Mutating a minibinder against a DUF488 domain-containing protein

We start with an 86-residue minibinder of four helices, set against a DUF488 domain-containing protein.

The target sequence: MKLFTIGFTKKSADEFFPALIAGSVRRVIDVRLNNTSQLAGFSKKDDLRYFLKAIASIEYTHVPELAPTQEILDAYKKKAMDWPAYETAFRKLLEERKAAGSLDREIFEDACLLCSEEKPEHCHRRIAAEYLHEQWGDIEIVHL

The starting binder: GFFARLRRRARRLSSISRREREAFLILISMGEKAAEEEAEEEGVEDEEEEERDERDQDAFWRFLAKMRARNARVEKFIPLIRLLLQ

The two are predicted to dock like this:
């Protein structure tokens, strides 16, 4: 199955929504720890859910099991961790949580993982996608 | 131009909720971008304002037809667009 990822930083709404539509995405899976913050006009949880449904008939689900802890986020933001250390800590977190075992695999069909970062290279959404591929197999990861 | 007028009128529309108006404005912006991409692919140059408005309006209806085929929820915006264009 294909699993997409997307970030909203430096994307306008007329870039963000067409990317999801072109990928035939059926569900946005929000992997942010905090999805109530307003970083872009369309990314606040209640507005994003409405826009996805109204514009594109795309479902919205928040999956905090695939989000980092506040402690890991804070350590990275304060530069107490570099990216390799963050990646190692987050992969360990997902394994300790047994996150794949607690999730319904079917909601990830034609889904797109959402976080804030512009690019996937230094974003936990990439790690989450790779983790799910390792756990479930048969995933093609497509970064939008 | 056509999209500027449509957007301006949509912003003044008070009969719908803030969220519905914002979704509508996003849809208009998506249509404007689609129209710009069509004009660029066709190599359109040196248009008069009236010709550009007609092309933009035609392109917008083509964009809406594609959206309606993919997403029935877009149907609720069609009457609003017709109202704003009269």

The binder's second helix lies across a hydrophobic patch formed by the target's Phe17, Phe51 and Ile55, with acidic residues on either side: Asp47 at one end, Asp14 and Glu15 at the other. The binder's third helix meets target Ile21, and the following loop and fourth helix sit beside the target's stretch from Tyr50 to Ser57.

All the structures and binding effects here are computed, and experiments would be needed to confirm them. Each trial mutates the binder and compares it with the parent sequence, the best design up to that point.

Trial 1. We change glutamate 22 to valine and valine 74 to tryptophan. Glu22 rests on target Phe51, near the like-charged Asp47, while Val74 only grazes the target's Ala54 and Ile55. The pair is predicted to weaken binding sharply, and no reliable pose emerges. Removing a charge repulsion sounds helpful, but valine may not reach Phe51, or tryptophan may be too bulky for its site.

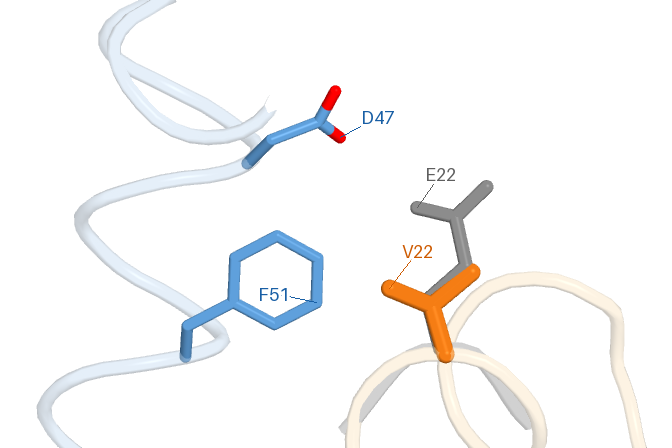
Glutamate 22 to valine near target Asp47 and Phe51, with the old side chain in gray, the new one in orange and target residues in blue. Here and below, any dashes link polar atoms that lie close in one sampled model; a bond that most other predictions lack is treated as absent in the text.

Trial 2. Next come arginine 70 to asparagine and glutamate 75 to aspartate. Arg70 lies against target Ile21; Glu75 has no lasting contact with the target. The prediction is weaker binding. Neither new residue engages the target, although binder Ala23 picks up target Tyr50. Asparagine is probably too short to cover Ile21 as arginine's long stem does, though the aspartate could also contribute.

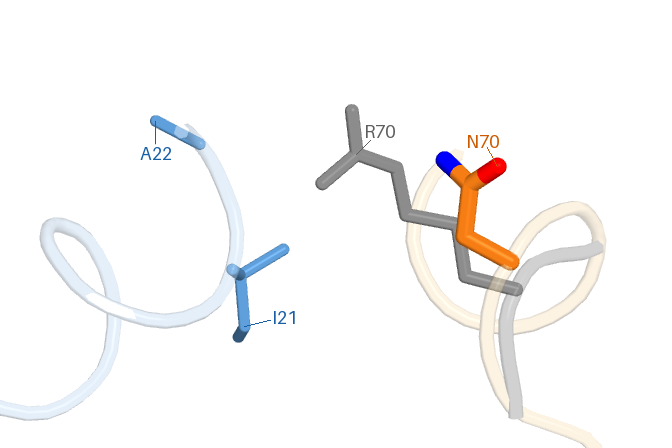
Arginine 70 to asparagine, with target Ile21 and Ala22.

Trial 3. Now take asparagine 71 to methionine and arginine 73 to tryptophan. Asn71 hydrogen-bonds to the target backbone at Ala54 and Ile55 and to Ser57, and leans on Ala56. Arg73 lies along target Lys53 despite their shared charge. Binding is predicted to weaken greatly, with no dependable placement of the binder. Methionine's side chain cannot replace those hydrogen bonds, a plausible cause that we cannot separate from the tryptophan.

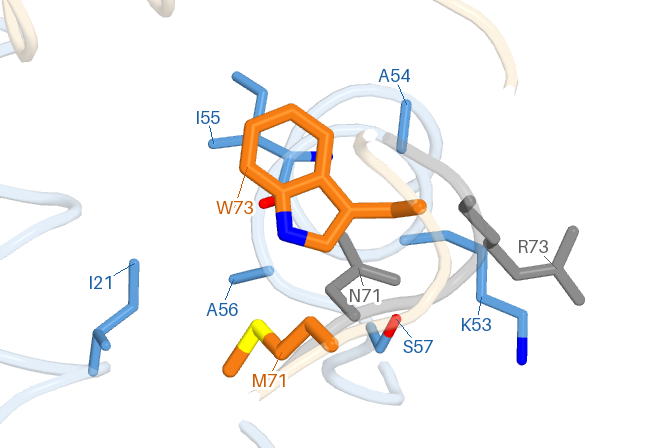
Asparagine 71 to methionine and arginine 73 to tryptophan, with target Ile21 and Lys53 through Ser57.

Trial 4. The mutations are arginine 7 to alanine, in the first helix, and glutamate 37 to lysine, in the second. Neither original residue holds a contact with the target. Together they are predicted to strengthen binding, and this becomes the parent sequence. The new residues also stay off the target, but binder Ser29 gains a hydrogen bond and Lys33 a salt bridge to target Asp14, while Ala23 meets target Tyr50. Perhaps replacing a negative charge one turn from Lys33 suits this acidic end of the site.

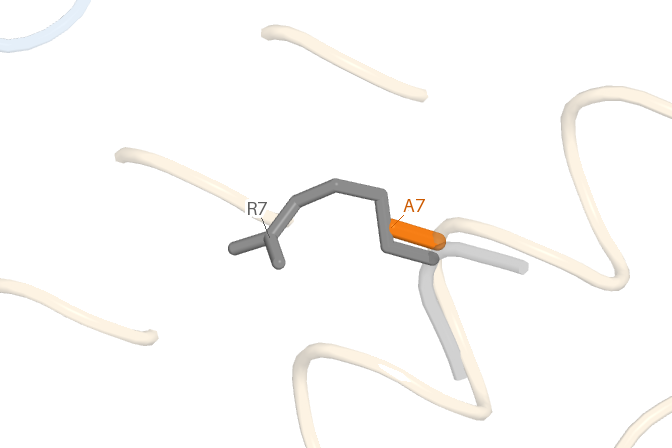
Arginine 7 to alanine, with no target residue near enough to draw.

Trial 5. Here we try serine 29 to alanine and lysine 66 to arginine. Ser29 touches and hydrogen-bonds to target Asp14; Lys66 has no regular partner on the target. This variant is predicted to weaken binding. Ala29 still touches Asp14, but the hydrogen bond goes, as does the salt bridge from binder Lys33 to Asp14. Arg66 stays clear, and binder Asn71 recovers a hydrogen bond to target Ser57. The serine hydroxyl likely helps organize the polar contacts around Asp14.

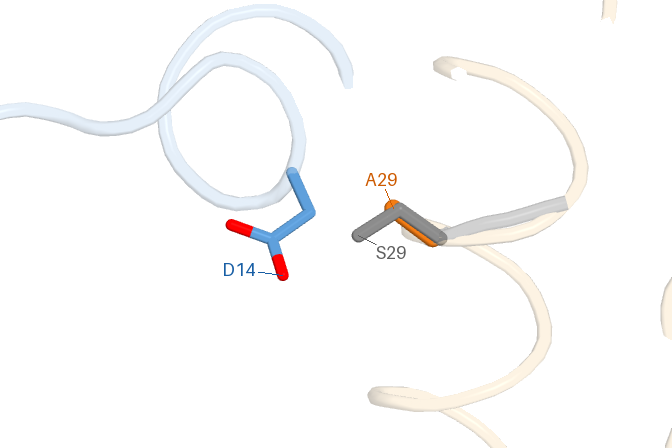
Serine 29 to alanine beside target Asp14.

Trial 6. Consider arginine 19 to histidine with alanine 23 to tryptophan. Arg19 forms a salt bridge with target Asp47 and lies against Asp46 and Tyr50. Ala23 nestles among the target's Tyr50, Phe51 and Ile55. The pair is predicted to weaken binding severely, and the binder finds no convincing position. Histidine lacks arginine's reach and dependable charge, and tryptophan probably overfills the alanine's space; either could be responsible.

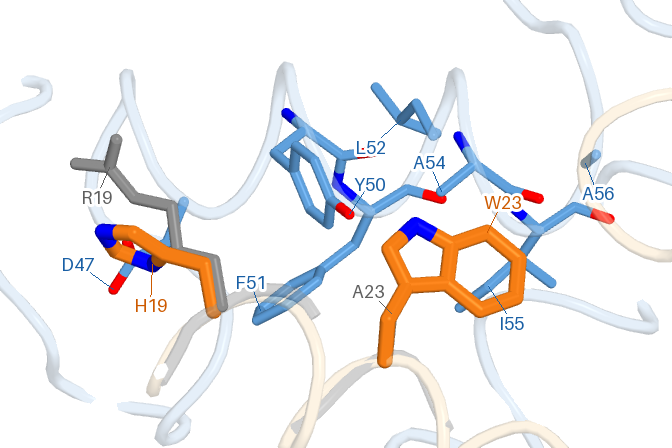
Arginine 19 to histidine and alanine 23 to tryptophan, overlaid on the parent's pose, with target Asp47, Tyr50, Phe51, Leu52, Ala54, Ile55 and Ala56.

Trial 7. We pair arginine 19 to glycine with arginine 70 to leucine. The first arginine contacts the target's Asp46, Asp47 and Tyr50, and the second covers target Ile21. Predicted binding is far weaker, and the pose is uncertain. Glycine offers no side chain for the salt bridge and tends to loosen helices, which may explain much of this, though leucine's share is unknown.

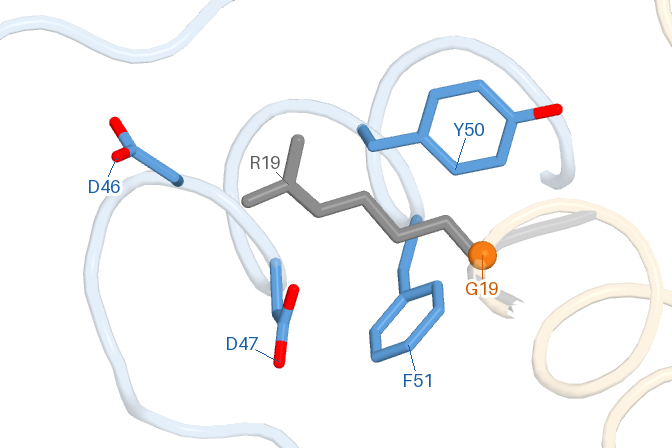
Arginine 19 to glycine, superimposed on the parent's pose, with target Asp46, Asp47, Tyr50 and Phe51.

Trial 8. This time it is valine 44 to isoleucine, in a loop, and isoleucine 81 to threonine, in the fourth helix. Neither original side chain engages the target. The combination is predicted to strengthen binding, so we carry both forward in the parent sequence. Both positions remain off the interface, while binder Asn71 gains a hydrogen bond to the backbone of target Lys53 and Ala23 lets go of target Tyr50. The binder may settle a little differently, but the contacts offer no direct explanation.

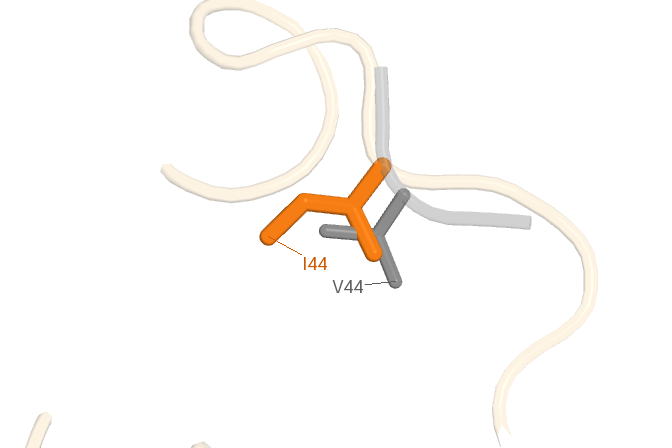
Valine 44 to isoleucine, with no target residue close enough to show.

Trial 9. We turn to arginine 70 to methionine and arginine 73 to tyrosine. These arginines rest on the target's Ile21 and Lys53, respectively. The mutations are predicted to weaken binding substantially. Yet Met70 keeps Ile21, and Tyr73 touches both Lys53 and Ala54 without the charge repulsion. The contacts don't account for the loss; conceivably the arginines' charge matters against a target with so many acidic residues.

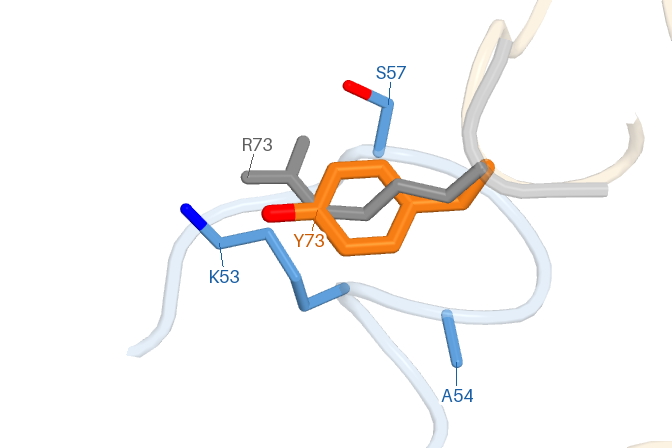
Arginine 73 to tyrosine, with target Lys53, Ala54 and Ser57.

Trial 10. Now we make glutamate 32 to arginine and lysine 33 to arginine. Glu32 has no stable target contact, while Lys33 forms salt bridges with the target's Asp14 and Glu15. Predicted binding is essentially unchanged, and the parent sequence stays. Arg32 pairs with Asp14, and Arg33 keeps the salt bridges and adds a hydrogen bond to Asp14's backbone. Binder Arg70 also bonds to the backbone of target Ile21. Extra polar contacts may earn little here because they compete with water.

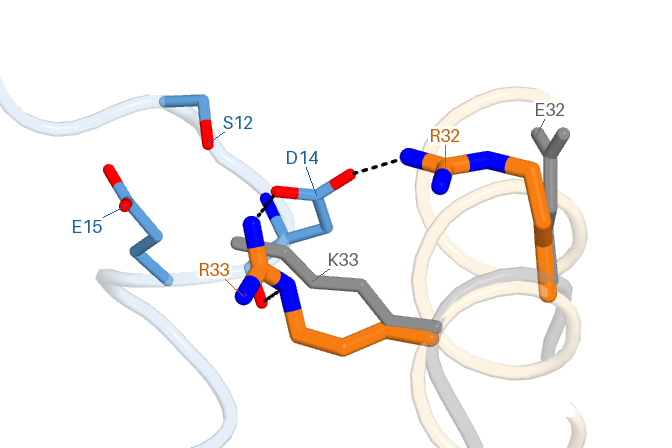
Lysine 33 to arginine and glutamate 32 to arginine, with target Ser12, Asp14 and Glu15.

Trial 11. Take arginine 18 to lysine and asparagine 71 to histidine. Arg18 makes a salt bridge with target Asp47, and Asn71 hydrogen-bonds to the target backbone from Lys53 to Ile55. The result is a large predicted weakening of binding. Lys18 loses hold of the target, His71 touches only Ala56 and bonds to its backbone, and binder Met67 slips off target Ile55. Both mutations preserve broad chemical character, so precise reach and geometry seem to matter at one or both sites.

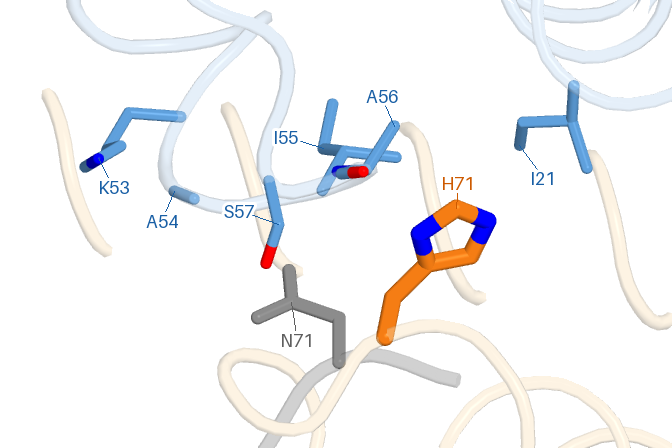
Asparagine 71 to histidine, with target Ile21 and Lys53 through Ser57.

Trial 12. We try isoleucine 16 to valine, in a loop, and glutamate 41 to alanine, in the second helix. Neither position maintains a target contact. Binding is predicted to stay about the same, so neither mutation is kept. The new residues remain off the target, and binder Leu27 comes to touch target Ile55. These outlying sites apparently tolerate the smaller side chains.

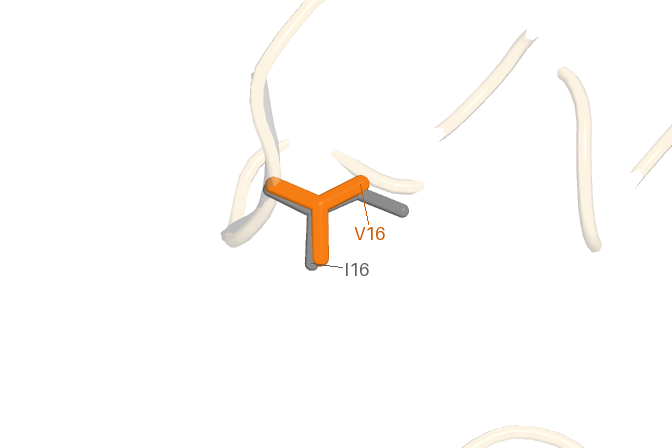
Isoleucine 16 to valine, with no target residue within drawing range.

Trial 13. Here we have methionine 30 to asparagine and arginine 73 to alanine. Met30 fits among the target's Asp14, Phe17, Pro18 and Ile55, and Arg73 flanks target Lys53. These mutations are predicted to weaken binding drastically, leaving no trustworthy pose. A short polar amide is probably a poor filler for a largely hydrophobic hollow, although the loss of Arg73 may count too.

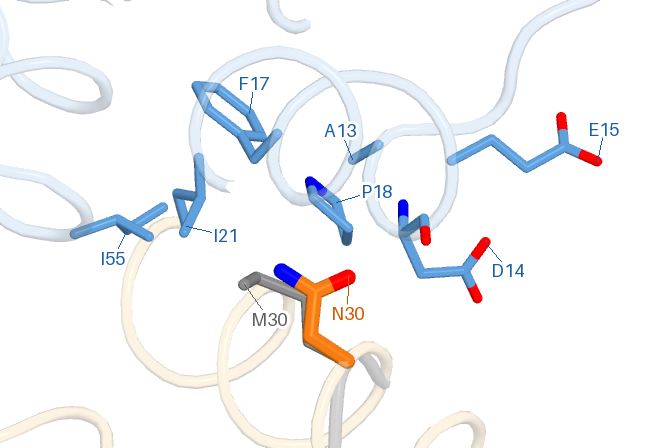
Methionine 30 to asparagine, placed on the parent's pose, with target Ala13, Asp14, Glu15, Phe17, Pro18, Ile21 and Ile55.

Trial 14. Next are alanine 23 to isoleucine and methionine 67 to tryptophan. Ala23 sits on target Phe51, and Met67 spans the target's Ile21 and Ile55. Modelled binding weakens markedly. Ile23 now reaches Tyr50, Ala54 and Ile55 as well, while Trp67 keeps methionine's partners and hydrogen-bonds to the Ile55 backbone. The added contacts leave the result unexplained, unless the extra bulk at either site strains an already snug fit.

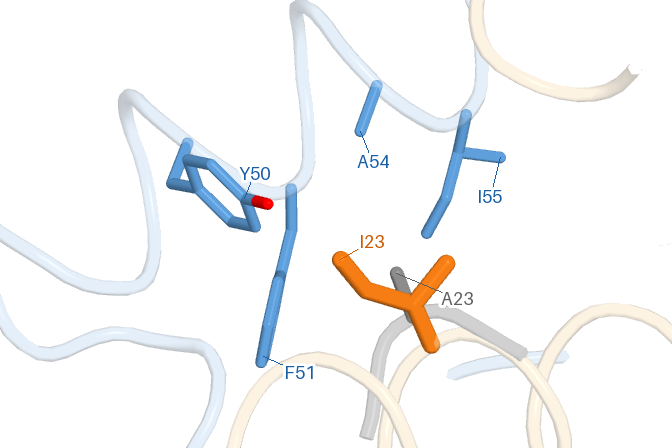
Alanine 23 to isoleucine, with target Tyr50, Phe51, Ala54 and Ile55.

Trial 15. We combine arginine 70 to phenylalanine with arginine 73 to valine, replacing the side chains that lie on the target's Ile21 and Lys53. This is predicted to weaken binding by a wide margin. Phe70 merely brushes Ile21, Val73 touches Ala54 instead of Lys53, and binder Asn71 loses its hydrogen bonds to the backbone of those last two target residues. The flanking arginines may help hold Asn71 in position.

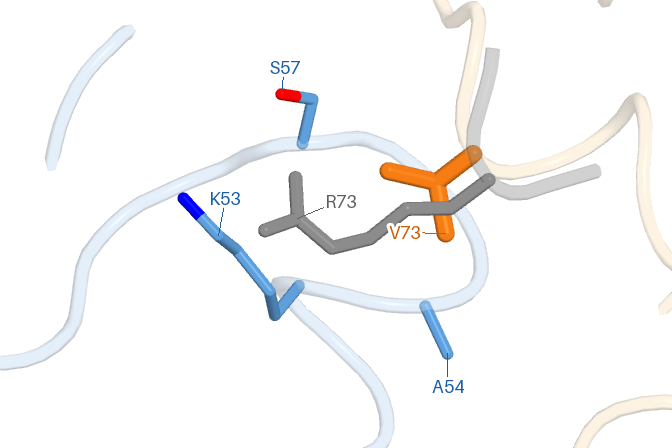
Arginine 73 to valine, with target Lys53, Ala54 and Ser57.

Trial 16. We change arginine 19 to glutamate and lysine 76 to arginine. Arg19 pairs with target Asp47 and touches Asp46 and Tyr50, while Lys76 by now only skims Tyr50. The pair is predicted to weaken binding. Glu19 keeps Tyr50 but loses both aspartates, Arg76 makes no lasting contact, and binder Ala23 regains Tyr50. Losing the positive charge beside those aspartates is the likely cost, as with histidine and glycine here.

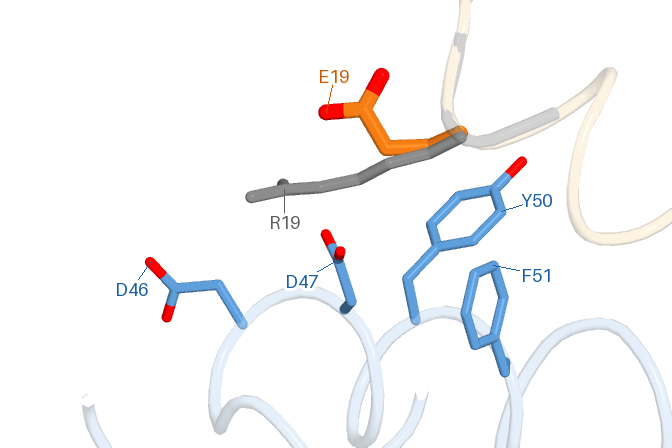
Arginine 19 to glutamate, with target Asp46, Asp47, Tyr50 and Phe51.

The best design overall comes from trial 8. It carries arginine 7 to alanine, glutamate 37 to lysine, valine 44 to isoleucine and isoleucine 81 to threonine, all outside the contact surface. Its interface is modelled with confidence, and it is predicted to bind much more strongly than the starting design.

The final binder: GFFARLARRARRLSSISRREREAFLILISMGEKAAEKEAEEEGIEDEEEEERDERDQDAFWRFLAKMRARNARVEKFIPLTRLLLQ

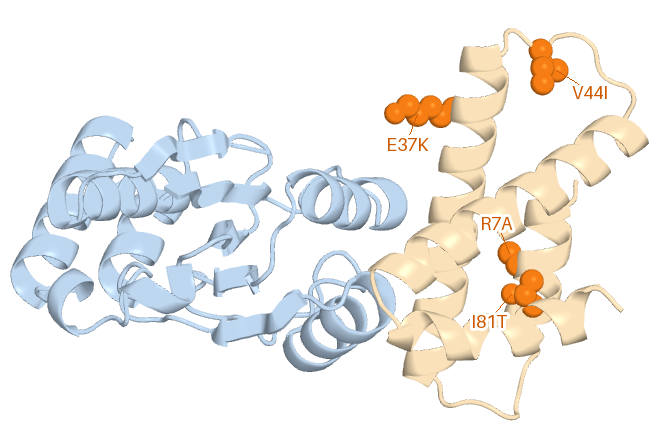
The whole final complex, with the target in pale blue, the binder in pale orange and the side chains that differ from the start as orange spheres.

So what does this target want? Because mutations came in pairs, our reading of single positions is an inference. The predictions favor a hydrophobic center, with binder Ile26, Met30 and Met67 covering the patch around the target's Phe17, Ile21, Phe51 and Ile55, and a small Ala23 beside them. At the acidic ends they favor binder Arg18 and Arg19 facing target Asp47, a serine hydroxyl at 29 for target Asp14, and lysine or arginine at 33 for Asp14 and Glu15. They also favor binder Asn71 bonding to the target backbone, flanked by long, charged arginines at 70 and 73.

On this evidence, avoid bulk at binder positions 23 and 67, a short polar residue at 30, loss of the positive charge at 19, and replacements for Asn71 or its flanking arginines. More contacts need not mean stronger predicted binding: the gains here come from keeping the contacting side chains and adjusting the binder around them.